# Supplementary Note: Side-Chain Swaps in a Minibinder for a Beta-Lactamase Superfamily Domain

The most distinctive feature of this site is a tyrosine on an exposed loop, with a tryptophan directly after it. Together they offer a broad aromatic surface beside two target strands whose backbones are open to pairing. The target is the beta-lactamase superfamily domain-containing protein from *Paenibacillus tianmuensis*, possibly one domain of it. The binder is a minibinder of 74 residues.

All structures and all outcomes here are calculated, not measured. Whether any of these designs really binds is unknown.

Target sequence: MQVTILGYWGGYPSAGGATAGYLVTTDEGQILLDCGSGVMSRLPYHTSVERLSGVILSHLHHDHMADIGILQYAAVGALRTNRMSERLKLFAPEEPSDMLVKLHGPHSDITPIRPDLKVRLAGADIEFVPVEHTISCFAVKSRTKARSSSIRAIPRIANR

Starting design: MSEALRRTLTLTIPADEALIAPGSGSVTITVRGELSVDREALRDFARHARPDEFTIERFEEDGEPRAIVTVRAP

The predicted pose of the binder on its target:
């Protein structure tokens, strides 16, 4: 598998930059981690909404989710044109709950993230690691090979 | 955006396993497996994406190759 950095700026980007967006690509599909400002201008060079097996929001700050509504609108278009047969699989922290509720619509199936949540997306085993932040926040572990002996010792990661 | 510019504003990292830790104005990606990133791709990303910090620390743990990639905005 591979990880593509689409954007990494905090708060707001410089000219031509993007805030948080990371694309995991496997032999079976693709997973988007964060959909910040400018991510939707870059993502179409690498994939389309109907190719995403899932979208994960690490936390519900604007610089990690600013373009999510545009991605969800693209999902509406793909569903209406039969390019996509299932709602967008969206994973987001439970808090702040008022932000989580705003992600709901006929375009998305939302799964709240908990530390014990394990999912399989695009042929990868996905786990969530809590990290220190002002709001609920998770790092994402993605694995495509069954080499598990060192995974059990993954340290907690302080962000910032 | 041209394809050449798109390639220089993004970076692709091969891995068998990845821990992706988004921060405020940064990301840390801890990978397991063979890390074969083209040296020219690394330079092009550093020049055009203009991170304040861009480091790759390679090491071995339990006989397995690992790397920590850190990218930080100004």
């Amino acid at each position: 598998m591979q990880v593509t950095i689409l954007g990494y700026w905090g708060g707001y980007p410089s000219a031509g930059g993007a805030t948080a967006g990371y694309l995991v690509t496997t032999d079976e599909g693709q997973i988007l981690l964060d959909c910040g400002s400018g991510v939707m201008s870059r993502l179409p060079y690498h994939t389309s909404v109907e190719r995403l097996s899932g979208v994960i929001l690490s936390h519900l700050h604007h610089d990690h989710m600013a373009d999510i509504g545009i991605l969800q609108y693209a999902a509406v278009g793909a569903l209406r044109t039969n390019r996509m047969s299932e709602r967008l699989k969206l994973f987001a922290p439970e808090e702040p709950s008022d932000m989580l509720v705003k992600l709901h619509g006929p375009h998305s199936d939302i799964t709240p993230i908990r530390p014990d949540l394990k999912v399989r997306l695009a042929g990868a085993d996905i786990e969530f690691v809590p990290v220190e932040h002002t709001i609920s926040c998770f790092a994402v572990k993605s694995r495509t090979k069954a080499r598990s002996s060192s995974i059990r010792a993954i340290p907690r990661i302080a962000n910032r | 955006m041209s394809e050449a510019l798109r390639r220089t504003l993004t970076l692709t990292i091969p891995a068998d396993e990845a821990l992706i830790a988004p921060g405020s104005g940064s990301v840390t990606i801890t990978v397991r497996g063979e890390l074969s990133v083209d040296r020219e791709a690394l330079r092009d990303f550093a020049r055009h994406a203009r991170p304040d910090e861009f480091t790759i620390e390679r090491f071995e743990e339990d006989g397995e190759p690992r790397a920590i990639v850190t990218v930080r905005a100004p």

In the starting model, binder strand 1 pairs with the target strand around Val3 and Ile5, while binder strand 2 pairs with the one around Val140 and Ser142. Binder residues Phe45, Ala49, Pro51, Val71 and Ala73 gather around the target's Tyr8, and Pro74 reaches Trp9. Each variant below is compared with the working design, meaning the best design so far.

## Glu17Lys with Ala73Leu

The Glu17Lys, Ala73Leu variant is predicted to engage the target far less strongly than the working design, which stays as it was. On strand 2, Glu17 lies against the target's Lys141 and Arg143. Lys17 leaves both, touching Ser149 and sitting near Arg147. In the C-terminal loop, Leu73 keeps Trp9 but trades Tyr8 for Gly10. The whole pose shifts. A positive charge probably suits this basic patch poorly, though the two swaps are not separated.

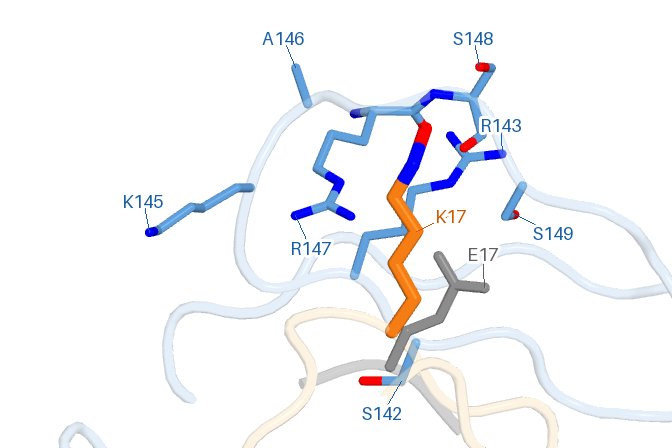
Glu17Lys, with the old side chain in gray, the new one in orange and target residues, including Arg143 and Arg147, in blue. Each close-up shows one of several predicted models, with close polar atoms joined by dashes; the text follows the consensus of the predictions, so the two can differ.

## Leu11Asn with Val27Met

Were the binder to take on Leu11Asn and Val27Met, the predicted result would be a large loss of binding, so neither swap is kept. In the working design, Leu11 on strand 1 pairs with the backbone of the target's Ile5 and covers its side chain, while Val27 on strand 3 rests on Tyr22. The new complex is not placed reliably enough to read contacts. Polar Asn is probably a poor replacement beside Ile5, but Met27 could share the blame.

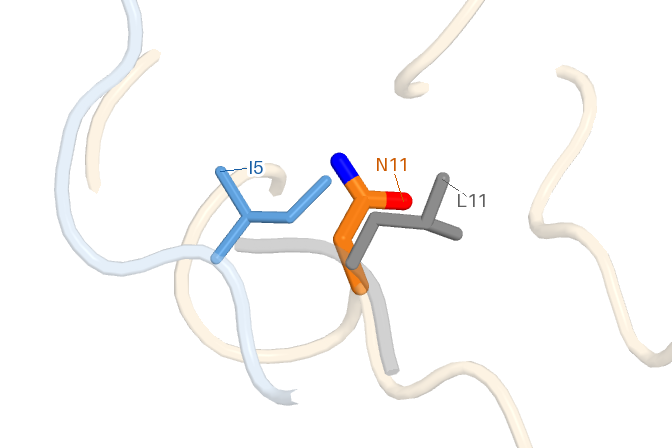
Leu11Asn beside the target's Ile5.

## Ala18Val

Ala18Val and binding to the target: the predicted direction is upward, and Val18 joins the working design. Ala18 sits on strand 2 and pairs with Ser142 through its backbone. Val18 keeps that pairing and adds side-chain contact with the target's Met1 and Val3. At the binder's N-terminus, Ser2, Ala4 and Leu5 now meet Tyr45, while Arg6 leaves it. The larger nonpolar side chain probably fills space that alanine leaves open.

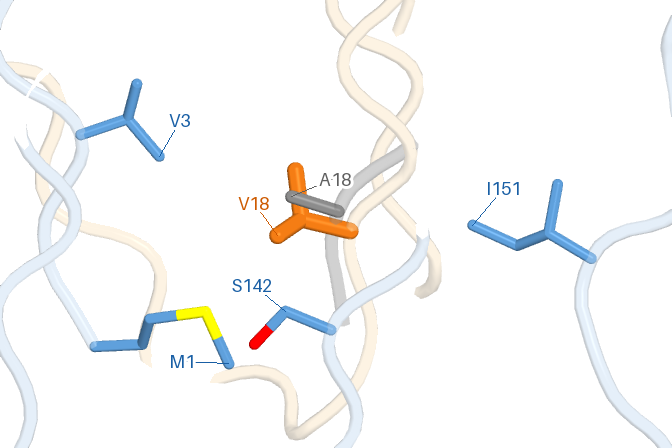
Ala18Val near the target's Met1, Val3 and Ser142.

## Arg50Gly

For the Arg50Gly variant, predicted binding probably persists unchanged, and the working design keeps its arginine. Arg50, in the loop after helix 2, only grazes the target's Tyr8. Gly50 grazes Tyr8 and Trp9 just as lightly. The arginine side chain probably contributes little here.

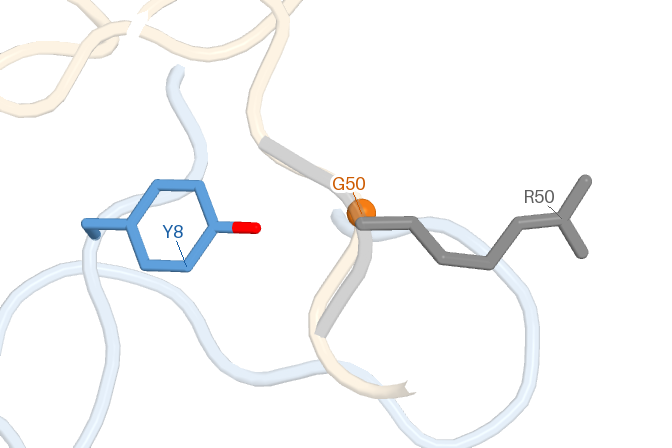
Arg50Gly near the target's Tyr8.

## Val18Tyr

The Val18Tyr variant is predicted to engage the target less strongly than the working design, so Val18 stays. Tyr18 retains the backbone pairing with Ser142 and the contacts with Met1 and Val3. It even adds contact with Gln2 and side-chain hydrogen bonds to the backbone of Met1 and Val3. Yet Ser2, Ala4 and Leu5 all lose Tyr45, and Arg6 returns to it, as in the starting design. The bulk of tyrosine is probably more than this spot accommodates without disturbing its surroundings.

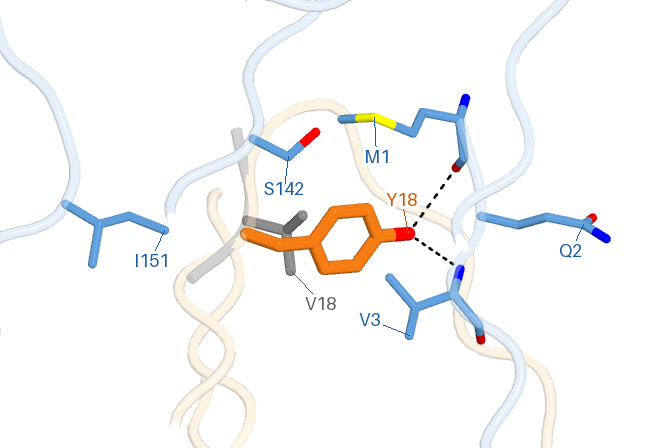
Val18Tyr with the target's Met1, Gln2, Val3 and Ser142.

## Ile20Tyr with Arg72Ile

Were the binder to take on Ile20Tyr and Arg72Ile, the predicted result would be a large loss of binding; the working design is unchanged. Ile20, on strand 2, fits among the target's Val3, Tyr22 and Leu33. Tyr20 gives up Val3 but gains contact and a hydrogen bond with Asp34. Neighboring Pro22 moves off Tyr22 and Leu33. Arg72, on strand 5, barely meets Tyr8, and Ile72 has no steady contact. A large, polar-tipped ring probably fits this greasy pocket badly, although the pair leaves the cause unproven.

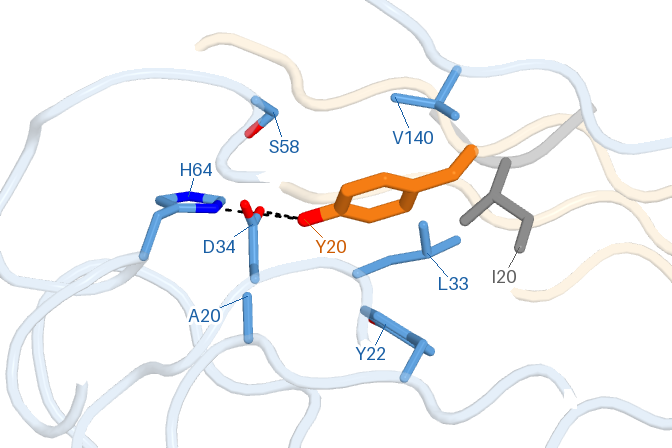
Ile20Tyr with the target's Tyr22, Leu33, Asp34 and Val140.

## Ile20Met

Ile20Met and binding to the target: the predicted direction is flat, and isoleucine is retained. Met20 keeps every contact of Ile20, namely Val3, Tyr22 and Leu33 through the side chain and Val140 through the backbone. A few contacts fade elsewhere, including that of Ile29 with Ile5. Methionine is also nonpolar and similar in size, which probably explains the tolerance.

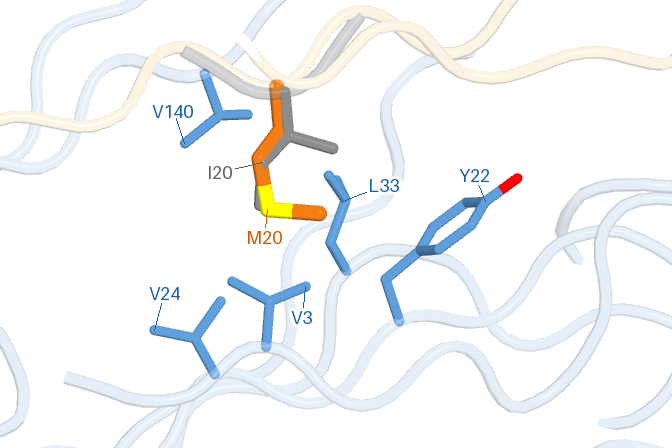
Ile20Met among the target's Val3, Tyr22, Leu33 and Val140.

## Leu11Tyr with Glu17Asp

For the Leu11Tyr, Glu17Asp variant, predicted binding probably deteriorates by a large margin, and both swaps are dropped. In the working design, Leu11 now pairs with the backbone of Val3; Tyr11 pairs with Ile5 instead. Glu17 touches Lys141, Arg143, Ser150 and Ile151, whereas Asp17 narrows to Arg143, with a salt bridge. The pose shifts, and Arg7 loses its hold on the target's Gly16. The new salt bridge evidently does not offset the rest in the prediction, and the contacts do not show which swap does the harm.

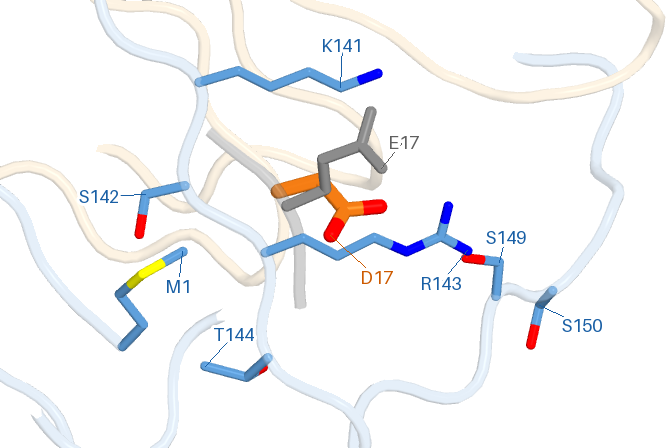
Glu17Asp with the target's Lys141, Arg143 and Ser150.

## Leu9Trp

The Leu9Trp variant is predicted to engage the target less strongly than the working design, which keeps its leucine. Leu9, at the start of strand 1, pairs with the backbone of Ile5. Trp9 in the binder loses that pairing and lies on the target's Gly16 and Arg42 instead. Ala4 and Leu5 also come away from Tyr45. The much larger ring system probably cannot fit without displacing the strand's edge.

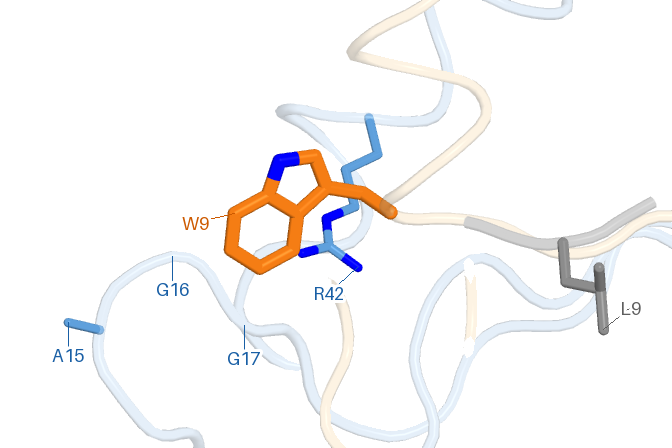
Leu9Trp, the old binder laid onto the new pose, with the target's Gly16 and Arg42.

## Thr12Ile with Pro51Ile

Were the binder to take on Thr12Ile and Pro51Ile, the predicted result would be no change in binding, and neither is carried forward. On strand 1, residue 12 makes only slight contact with the target's Met1 and Gln2 before and after. Ile51, in the loop after helix 2, covers Tyr8 as Pro51 does. Arg50 gains a backbone hydrogen bond to Tyr8, with no predicted benefit. Residue 12 is probably too peripheral for its polarity to matter much.

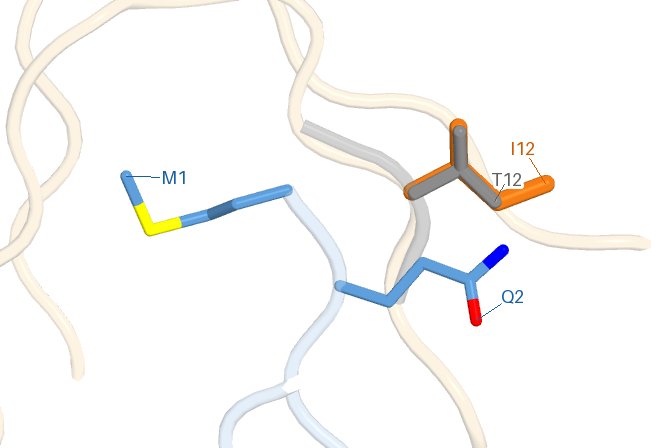
Thr12Ile near the target's Met1 and Gln2.

## Leu19Phe with Thr30Leu

Leu19Phe with Thr30Leu and binding to the target: the predicted direction is level, and the working design stands. Leu19, on strand 2, touches Ala139, Lys141 and Ile151. Phe19 exchanges Ile151 for Val129. Thr30, on strand 3, also rests on Ile151, but Leu30 has no steady partner. Hydrogen bonds from Arg7 and Thr8 disappear too. Phenylalanine, being nonpolar like leucine, probably makes up for part of what is lost.

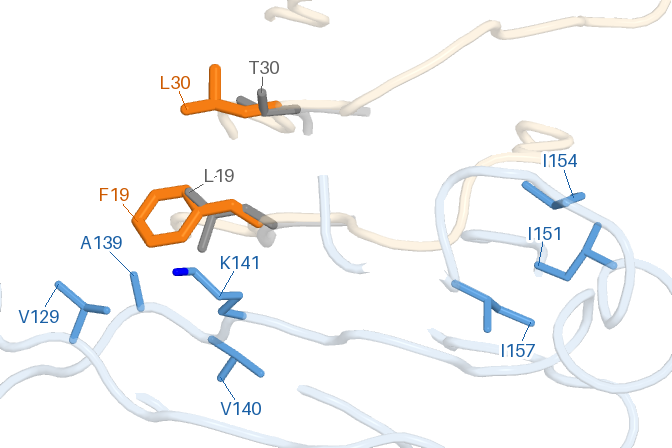
Leu19Phe, from the variant with Thr30Leu, near the target's Val129, Ala139 and Lys141.

## Leu11Met with Glu57Ser

For the Leu11Met, Glu57Ser variant, predicted binding probably persists unchanged, and the original residues remain. Met11 holds the backbone pairing with Val3 and lays its side chain on Val3 and Ile5. Residue 57, on strand 4, has no steady target contact in either form. A flexible nonpolar chain probably suits strand 1 about as well as leucine.

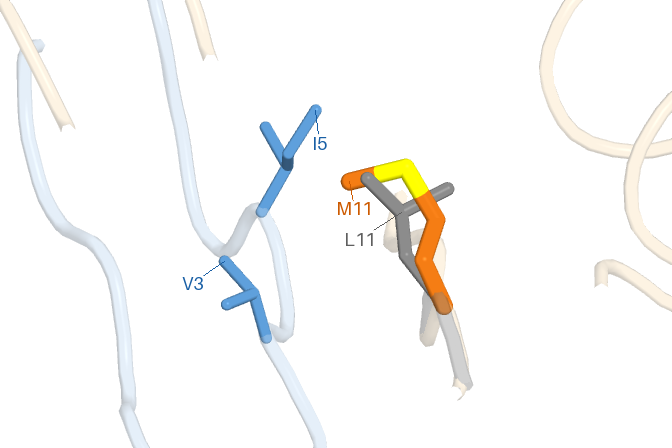
Leu11Met with the target's Val3 and Ile5.

## Leu19Phe

The Leu19Phe variant is predicted to engage the target as strongly as the working design, which keeps Leu19. Taken alone, the swap again exchanges Ile151 for Val129 while holding Ala139 and Lys141. Thr8 loses its hydrogen bond to His46. Either nonpolar side chain probably serves here.

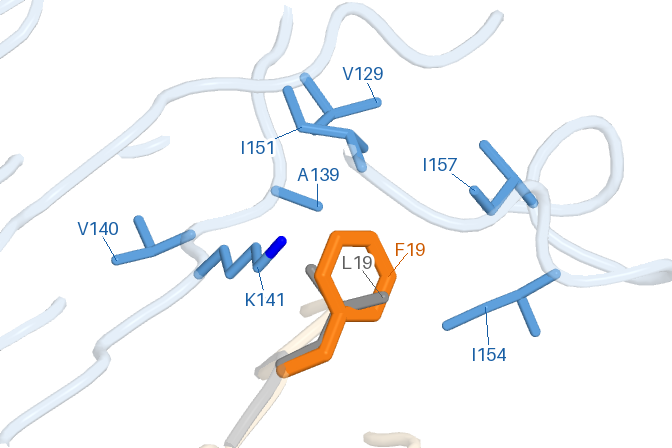
Leu19Phe, made alone, near the target's Val129, Ala139 and Lys141.

## Arg72Lys

Were the binder to take on Arg72Lys, the predicted result would be no change in binding, and arginine stays. Residue 72, on strand 5, just brushes the target's Tyr8 in both forms. The positive charge is preserved, and so slight a contact probably carries little weight.

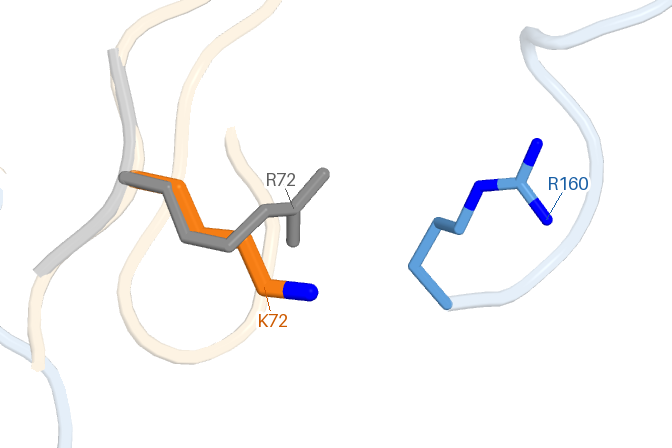
Arg72Lys with the target's Arg160.

## Phe45Tyr with Ala73Asp

Phe45Tyr with Ala73Asp and binding to the target: the predicted direction is neither up nor down, and both swaps are left out. On helix 2, Phe45 lies firmly on Tyr8, while Tyr45 of the binder meets Tyr8 and Ile5 only lightly. Asp73 keeps Tyr8 and Trp9 and adds a side-chain hydrogen bond to the backbone of Gly10. That gain may offset the weaker ring contact, but the pair cannot settle it.

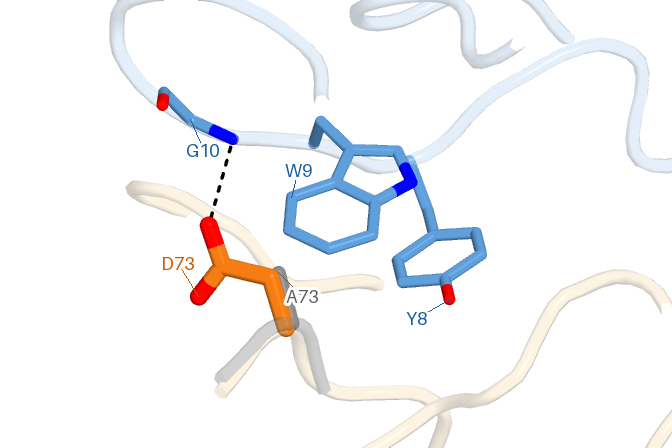
Ala73Asp with the target's Tyr8, Trp9 and Gly10.

## Glu17Asp with Thr28Ile

For the Glu17Asp, Thr28Ile variant, predicted binding probably improves, and both swaps enter the working design beside Val18. Asp17 keeps Arg143 but gives up Lys141, Ser150 and Ile151. Residue 28, on strand 3, has no steady target contact before or after. Gly23 gains a backbone hydrogen bond to His64, and Thr8 loses one to His46. The contacts do not clearly explain the gain, nor do they divide it between the swaps.

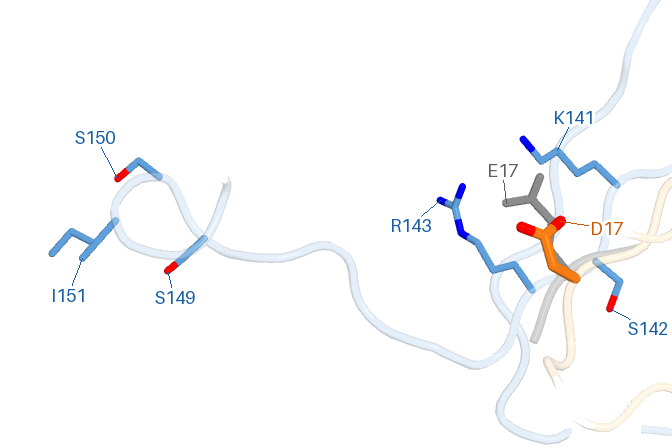
Glu17Asp, from the variant with Thr28Ile, near the target's Lys141, Arg143 and Ile151.

## Ser26His with Thr30Val

The Ser26His, Thr30Val variant is predicted to engage the target as strongly as the working design, which is not altered. His26, on strand 3, preserves the backbone pairing that Ser26 makes with Tyr8. Residue 30 has no steady contact in either form. Because the pairing runs through the backbone, the side chain at 26 probably matters little.

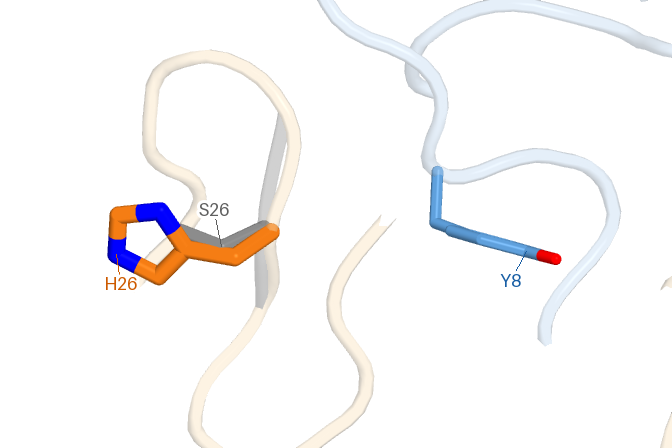
Ser26His beside the target's Tyr8.

## Thr12Asp with Arg32Leu

Were the binder to take on Thr12Asp and Arg32Leu, the predicted result would be no change in binding, and neither is adopted. Asp12 turns a glancing contact into a hydrogen bond with Gln2. Leu32, at the end of strand 3, newly grazes Ile151. One polar bond at the margin probably adds little.

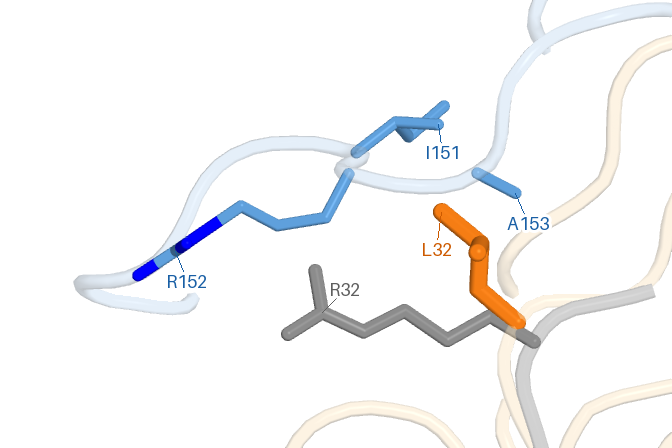
Arg32Leu near the target's Ile151, Arg152 and Ala153.

## The best design

The best design carries Ala18Val, Glu17Asp and Thr28Ile, and its predicted binding is far stronger than that of the starting design.

Best design: MSEALRRTLTLTIPADDVLIAPGSGSVIITVRGELSVDREALRDFARHARPDEFTIERFEEDGEPRAIVTVRAP

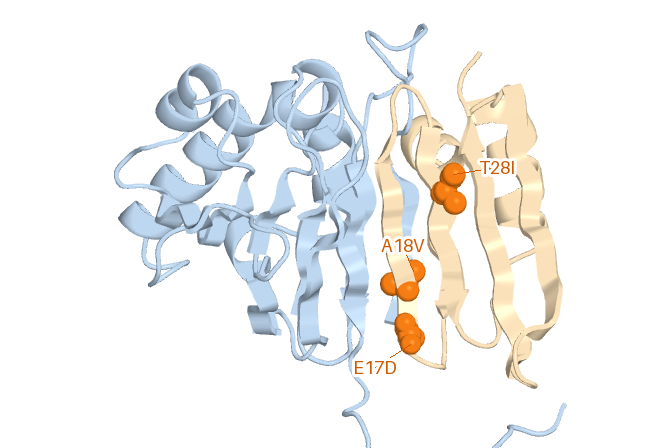
The whole final complex, with the target in pale blue, the binder in pale orange and the side chains that differ from the start as orange spheres.

## What this target wants from a binder

The predictions favor two binder strands that pair cleanly with the target's open strands, with compact nonpolar side chains between them. Position 18 shows this most clearly: valine outranks both alanine and tyrosine. Position 20 accepts isoleucine or methionine, and position 11 leucine or methionine. Tyrosine at either, or asparagine at 11, appears only in pairs that fare much worse, so suspicion is fair but proof is lacking. At position 9, leucine is favored over tryptophan, while position 19 takes leucine or phenylalanine equally well.

Facing Lys141 and Arg143, position 17 calls for an acid. Aspartate belongs to a favorable pair and lysine to a very unfavorable one, so charge is a sensible guide, though neither swap is tested alone. Around Tyr8 and Trp9, the model relies on nonpolar cover from Phe45, Ala49, Pro51, Val71, Ala73 and Pro74, with some latitude at 51 and 73.

Positions 12, 50 and 72 touch the target only lightly, and most swaps there change little. What the predictions advise against is oversized side chains along the paired strands, and trusting a new hydrogen bond or salt bridge to repay a disturbed fit.